# Mutating an antibody Fv against the ADF-H domain of twinfilin-1

An arginine projects from a helix in the ADF-H domain of mouse twinfilin-1, where acidic side chains from both chains of the starting antibody Fv met it in the model. All structures and binding outcomes described here came from computational prediction, not from measurement.

Target sequence: SHQTGIQASEDVKEIFARARNGKYRLLKISIENEQLVVGSCSPPSDSWEQDYDSFVLPLLEDKQPCYVLFRLDSQNAQGYEWIFIAWSPDHSHVRQKMLYAATRATLKKEFGGGHIKDEVFGTVKEDVSLHGYKKYLL

Starting Fv: VH: QVQLVQSGAEVKKPGSSVKVSCKASGYTSIFYEIHWVRQAPGQGLEWIGVILPNSLRAAYNQKFKGRATITADKSTSTAYMELSSLRSEDTAVYYCAREDILSSGGSNGFSVWGQGTLVTVSS VL: QIQLTQSPSSLSASVGDRVTITCSASSSIDYLYWYQQKPGKAPKAWIYKASNLFSGVPSRFSGSGSGTDYTLTISSLQPEDFATYYCQQDDEYPLTFGGGTKVEIK

Predicted complex (target, then binder):
Amino acid sequence: SHQTGIQASEDVKEIFARARNGKYRLLKISIENEQLVVGSCSPPSDSWEQDYDSFVLPLLEDKQPCYVLFRLDSQNAQGYEWIFIAWSPDHSHVRQKMLYAATRATLKKEFGGGHIKDEVFGTVKEDVSLHGYKKYLL
Amino acid sequence: QVQLVQSGAEVKKPGSSVKVSCKASGYTSIFYEIHWVRQAPGQGLEWIGVILPNSLRAAYNQKFKGRATITADKSTSTAYMELSSLRSEDTAVYYCAREDILSSGGSNGFSVWGQGTLVTVSS
Amino acid sequence: QIQLTQSPSSLSASVGDRVTITCSASSSIDYLYWYQQKPGKAPKAWIYKASNLFSGVPSRFSGSGSGTDYTLTISSLQPEDFATYYCQQDDEYPLTFGGGTKVEIK
């Protein structure tokens, strides 16, 4: 895999820990000034399936990549299970698409790969919608 | 410095509703939580719920789900808590409190509290 | 939901005494906070993440503990420490508070 020198600050790692404990359904992660930053977070409202489309899809910008960490209701030995969403829309700047592709593994490591059940990549919203995620599972 | 200023005291009849406002002053980032906590006379603190103004999504203590509605208006930096079907046991001081999502130096928790709003429910 | 049990519910002590307040959680937590509240006033943030003092909190206050068992200690009680102290968990919703410990000066 291709890695950059980009890392999560201690404040961002704290938010990751709070999310893993169950405080948040969703974290939107971006790269700004060569650092991972939290762009948005949301508490759980209903079941993960009922929350998914209405929480995830509005956060996805047509010209800007991002990551979304979305919490399932199921748990494994390390705690809640998460979906890792890599959003890379076609109309993004090439350098941004390359940056997010290169940083994907670092974010997974910083959040904790043992908590991630599935990874989904998308260039259009249907790819990463609930329907798209369930299609990926097949 | 961030301050939270709440609306004034209210006297309500059973069965009615109350809406308390909580305005943040002193500009801050959008990455914070506004919590609502109440304290009945002579009693402890009870968490009602939270709103994240960034996402405008709320979570509630199940005890108040169906009666409490927490909202926010980003343009005015104001959060609201509405409690319906009031009963005498809802008589309490209602506080809003701010918790930063991104904090430097580890200063988390309910670091800023509003002054409190007394809601009295009597017939 | 995570329940917090504070002990004692009230105490009386003399100026200069060492005072210890406990807070027990029904399951293991990572984020335990303490608040001080004086009559007629909003609570004030006092200790964050079990052991760290908020700015302006006197050094005679300390916090310790992890997992399910936490303490707040005042090494030499002062008259201005008359207040009720609440613990609070911030791990998961619903957020919960302990029942409070009222500290009175003899």

Binder residues carry H: for the heavy chain or L: for the light chain, and target residues have no prefix. Numbering is sequential along each chain.

At the start, that arginine, R18, and the loop residue K23 formed salt bridges with H:E99 and L:D90, while H:E33 also paired with K23. CDR-H2 lay along the target strand from G39 to S42, and the light chain reached E14 and N21. Each trial mutated the incumbent, the best design so far, and was compared with it.

1. H:R57->D + H:E99->M + H:G105->H gave a predicted loss. In CDR-H2, arginine had rested against P43 and F55 and hydrogen-bonded to the S54 backbone, whereas the shorter aspartate engaged S42. In CDR-H3, methionine gave up the salt bridges to R18 and K23, and H:105 made no lasting contact either way. Removing an acid from this basic patch was a likely cost, though it was not tested alone.

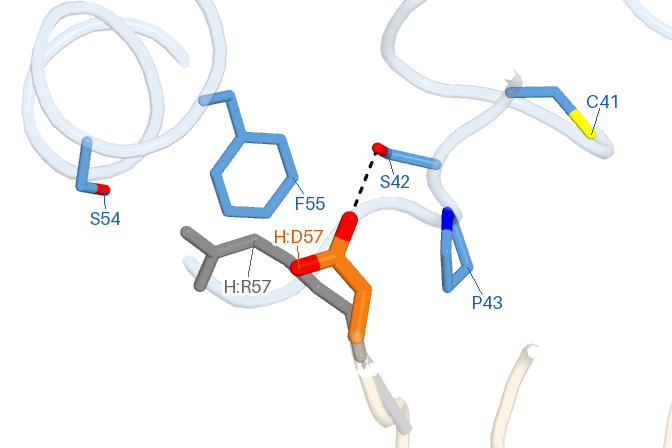
H:R57->D beside target S42, P43, S54 and F55, with the old side chain gray, the new one orange and target residues blue. Only one of the repeated predictions is pictured each time, with dashes for its possible hydrogen bonds; a bond that most other predictions lack is treated as absent in the text.

2. H:F31->V + H:N54->F + H:S55->M caused a large predicted loss. The complex could not be modelled reliably, leaving only the old contacts as evidence. H:F31 in CDR-H1 had leaned on V38. In CDR-H2, H:N54 had hydrogen-bonded to S40 and the backbone of G39 and C41, and H:S55 to the C41 backbone. Bulky nonpolar replacements probably could not satisfy this strand's polar groups.

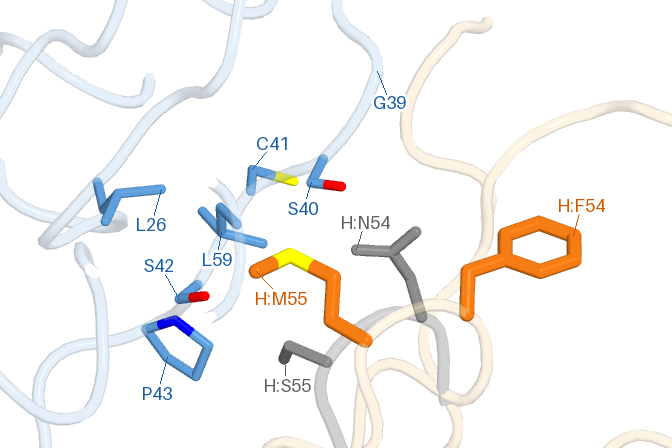
H:N54->F + H:S55->M near target G39, S40, C41 and S42.

3. H:G105->K + L:Y31->E + L:D90->W led to a large predicted loss, with no trustworthy placement of the Fv. H:G105 had lacked a stable contact, but L:Y31 in CDR-L1 had lain against E14 and R18 and hydrogen-bonded to E14, which a glutamate might repel. Tryptophan in CDR-L3 removed the charge that had paired L:D90 with R18 and K23. Either light-chain mutation could have been responsible.

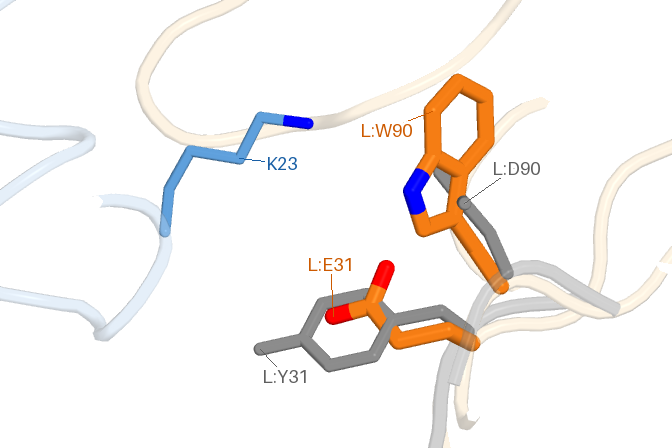
L:Y31->E + L:D90->W with target K23, the old binder superimposed on the new pose.

4. For H:S111->N + L:D91->I + L:E92->Q, the result was a predicted loss. In CDR-L3, isoleucine traded a hydrogen bond to N21 for packing against R18 and N21, while glutamine bonded to the N21 backbone. H:111 in CDR-H3 stayed out of the interface. The salt bridges from H:E99 to R18 and from L:D90 to K23 disappeared, which may have outweighed the new contacts.

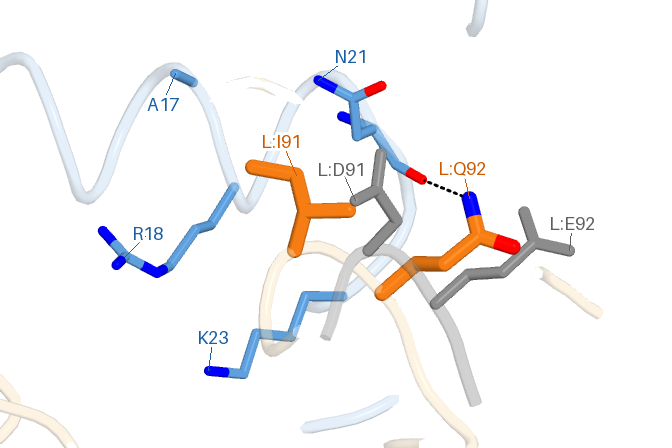
L:D91->I + L:E92->Q beside target R18, N21 and K23.

5. H:S104->P + H:F110->L + L:E92->R produced a predicted gain and became the incumbent. Glutamate had only grazed N21, but arginine hydrogen-bonded to its backbone and settled against G22. In CDR-H3, H:104 still just brushed D11, and H:110 still had no target partner. Arginine's reach and hydrogen-bond donors offer the most visible explanation, although the heavy-chain mutations may have contributed.

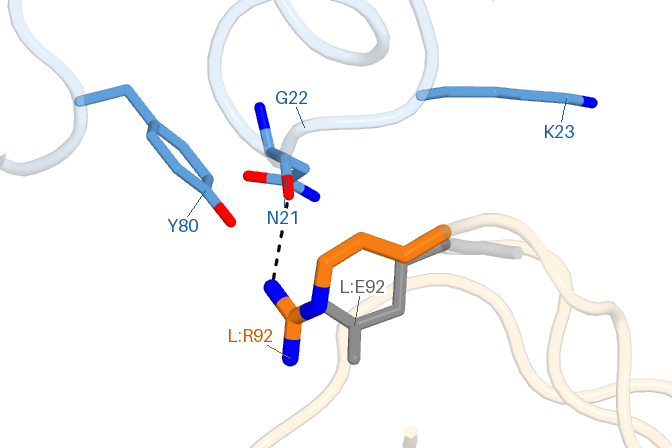
L:E92->R near target N21, G22, K23 and Y80.

6. H:R57->L + L:D90->Y brought a large predicted loss, and the new pose was too uncertain to interpret. Leucine's side chain could not reproduce arginine's hydrogen bond to S54, nor tyrosine the salt bridges to R18 and K23. As in trial 3, an aromatic ring had replaced L:D90, suggesting that this position needs a small acid, though neither trial isolated it.

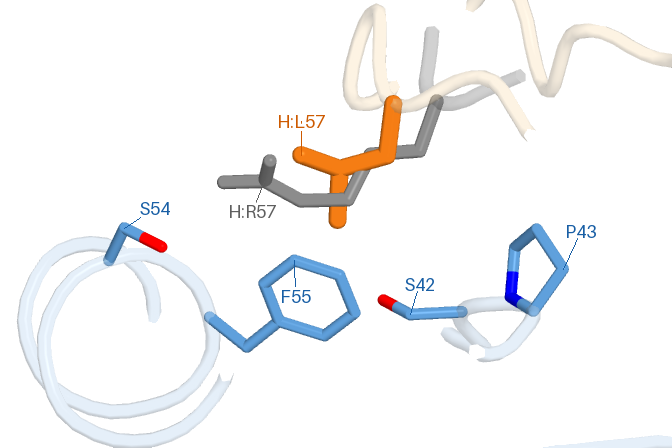
H:R57->L with target S42, P43, S54 and F55.

7. H:D100->P + H:G105->K yielded a predicted gain, and both mutations were carried forward. Neither CDR-H3 position held a stable target contact before or after. Elsewhere, H:L52 gained packing against S42, and H:N54 lost its bond to the G39 backbone. These shifts do not explain the gain. Proline may have restrained the loop, or the change in charge may have helped.

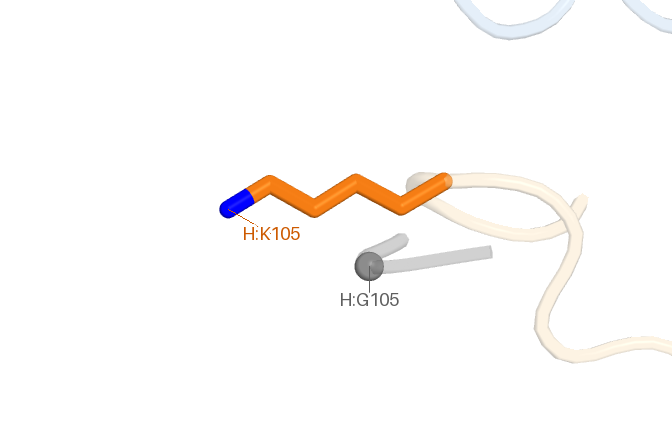
H:G105->K, with no target residue close enough to be drawn.

8. H:N108->Q + L:F54->A ended in a predicted loss. H:108 in CDR-H3 gave up a marginal contact with R18, and L:54 in CDR-L2 engaged the target in neither form. Packing of H:L52 with S42, H:I101 with C41 and H:L102 with I15 was lost, although H:L102 reached V12 and the H:S107 backbone bonded to E14. The effect was presumably indirect.

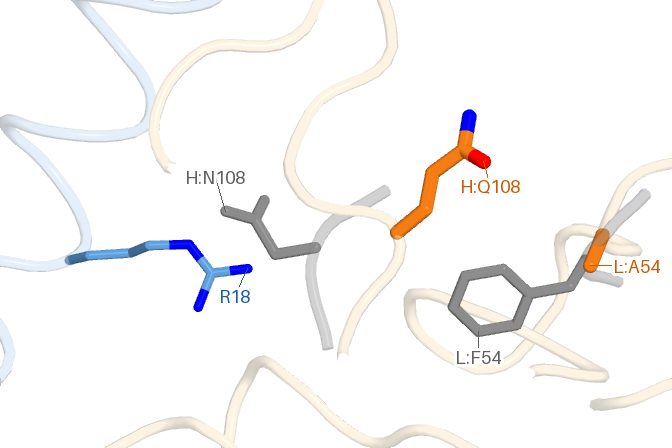
H:N108->Q + L:F54->A with target R18.

9. H:P104->S + L:F54->E left predicted binding about unchanged, so the incumbent stayed. The restored serine hydrogen-bonded to D11 and lay against E10 and D11, while L:54 remained uninvolved. Other CDR-H3 bonds formed to D11 and R18, but L:Y31 let go of E14 and H:I101 of C41. The added polar contacts may simply have offset those lost.

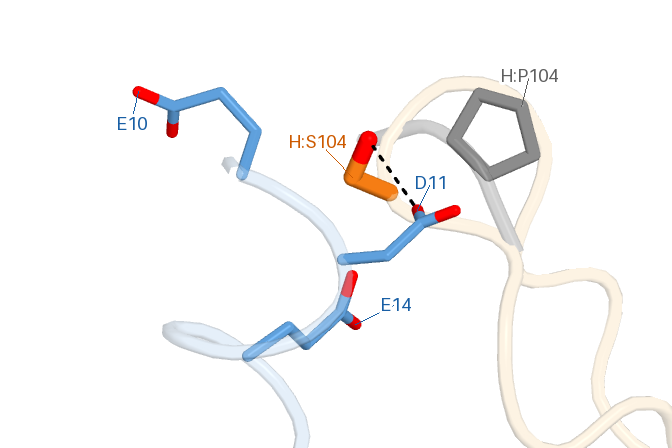
H:P104->S near target E10, D11 and E14.

10. With H:P53->M + H:N108->Q came a predicted gain and a new incumbent. Neither the CDR-H2 methionine nor the glutamine held on to the target directly. Around them, H:N54 packed against C41, H:L102 reached V38 and the H:S107 backbone bonded to E14, while L:Y33 lost its bond to R18. The loops may have settled differently. Because H:N108->Q also appeared in trial 8, the accompanying mutation seems to have decided the direction.

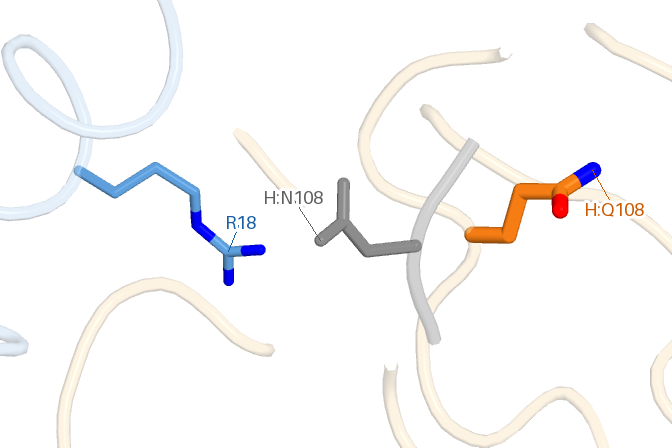
H:N108->Q with target R18.

11. H:P104->S + H:S107->G + L:Y93->F made little predicted difference and was not kept. In CDR-H3, the new serine only skimmed D11, and glycine surrendered hydrogen bonds to E14 and R18. In CDR-L3, phenylalanine retained packing with K23 and P43 but not P44, suggesting that the ring mattered more than the hydroxyl. Elsewhere, H:R57 gained a bond to S42, and L:K49 lost its salt bridge with E14.

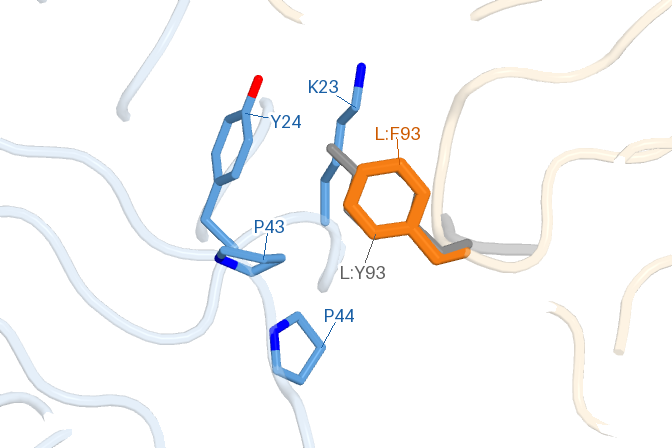
L:Y93->F beside target K23, Y24, P43 and P44.

12. After H:R57->G + H:S107->G, predicted binding was roughly level, and the incumbent stood. H:G57 kept just a trace of contact with P43, and H:G107 kept only the backbone bond to E14. H:P104 gained packing with E10 and D11, while other contacts lapsed, including H:A59 with P43. Both removed side chains thus appeared dispensable, which points toward H:E99 and L:D90 as the costlier replacements in trials 1 and 6.

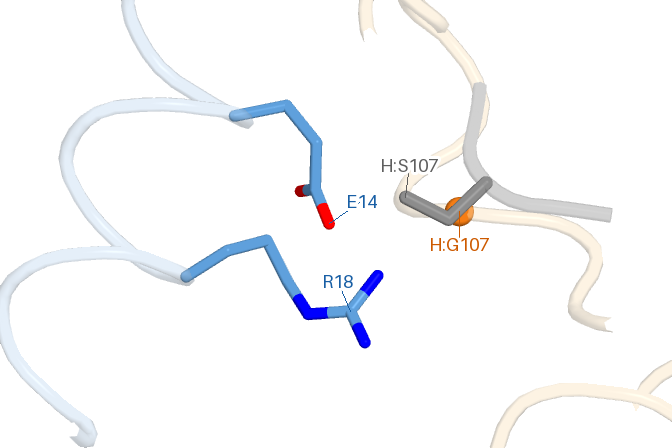
H:S107->G near target E14 and R18.

13. H:L52->Y + L:D91->H resulted in a predicted loss. Tyrosine in CDR-H2 covered the same residues as leucine, namely Y24, C41, S42 and P43, and histidine packed against N21 where aspartate had made only faint contact. Despite new contacts nearby with S42 and S45, H:E33 lost its bond to Y24, and H:N54 and H:I101 lost packing with C41 and I15, respectively. The larger side chains may have displaced their neighbours.

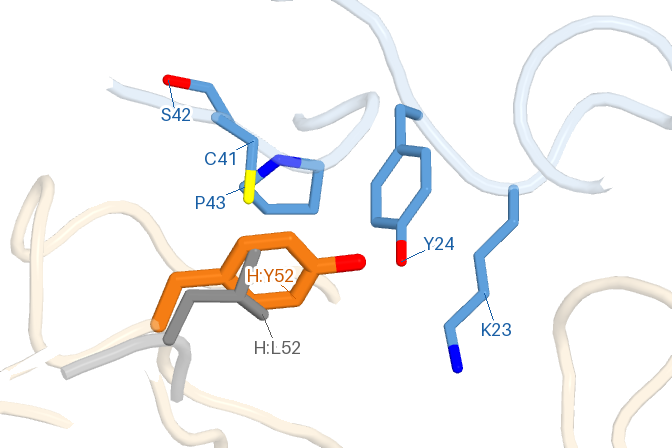
H:L52->Y among target Y24, C41, S42 and P43.

14. H:M53->P + H:K105->G + L:R92->E, each a return to the starting residue, gave a large predicted loss. Glutamate lost arginine's backbone bond to N21 and its packing with N21 and G22. Neither heavy-chain position had a lasting contact, but H:N54 shifted its contacts from C41 toward G39. This fits a direct role for L:R92 and an indirect one for H:M53, without separating them from H:K105.

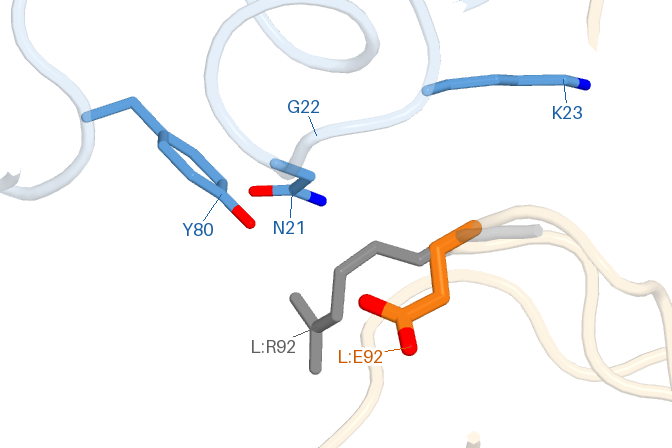
L:R92->E near target N21, G22, K23 and Y80.

The best design was the incumbent from trial 10, a large predicted gain over the start with a confidently modelled interface. It carried H:P53->M + H:D100->P + H:S104->P + H:G105->K + H:N108->Q + H:F110->L + L:E92->R.

Final Fv: VH: QVQLVQSGAEVKKPGSSVKVSCKASGYTSIFYEIHWVRQAPGQGLEWIGVILMNSLRAAYNQKFKGRATITADKSTSTAYMELSSLRSEDTAVYYCAREPILSPKGSQGLSVWGQGTLVTVSS VL: QIQLTQSPSSLSASVGDRVTITCSASSSIDYLYWYQQKPGKAPKAWIYKASNLFSGVPSRFSGSGSGTDYTLTISSLQPEDFATYYCQQDDRYPLTFGGGTKVEIK

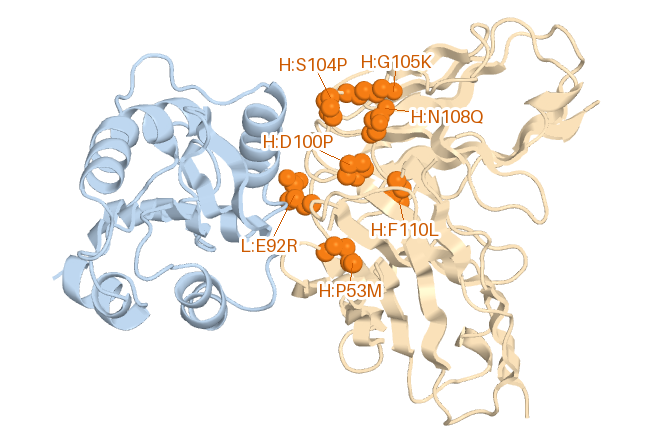
The final complex, with the target pale blue, the binder pale orange and side chains that differ from the start as orange spheres.

Against this target, the predictions favor acids at H:33, H:99 and L:90 to meet the basic patch of R18 and K23. Along the strand, they favor small polar side chains at H:54 and H:55 for hydrogen bonding, with leucine at H:52. Hydrophobic H:F31, H:I101 and H:L102 cover the surface around I15 and V38, an aromatic ring at L:93 suits K23 and P43, and arginine at L:92 reaches N21 and G22. Loop residues without direct contacts, including H:M53, H:P100 and H:K105, accompanied predicted gains and are worth keeping.

Although mutations were always tested in groups, the predictions argue against removing the central acids, placing bulky nonpolar groups at H:54 and H:55, enlarging H:52 or L:91, and putting glutamate at L:31 or L:92.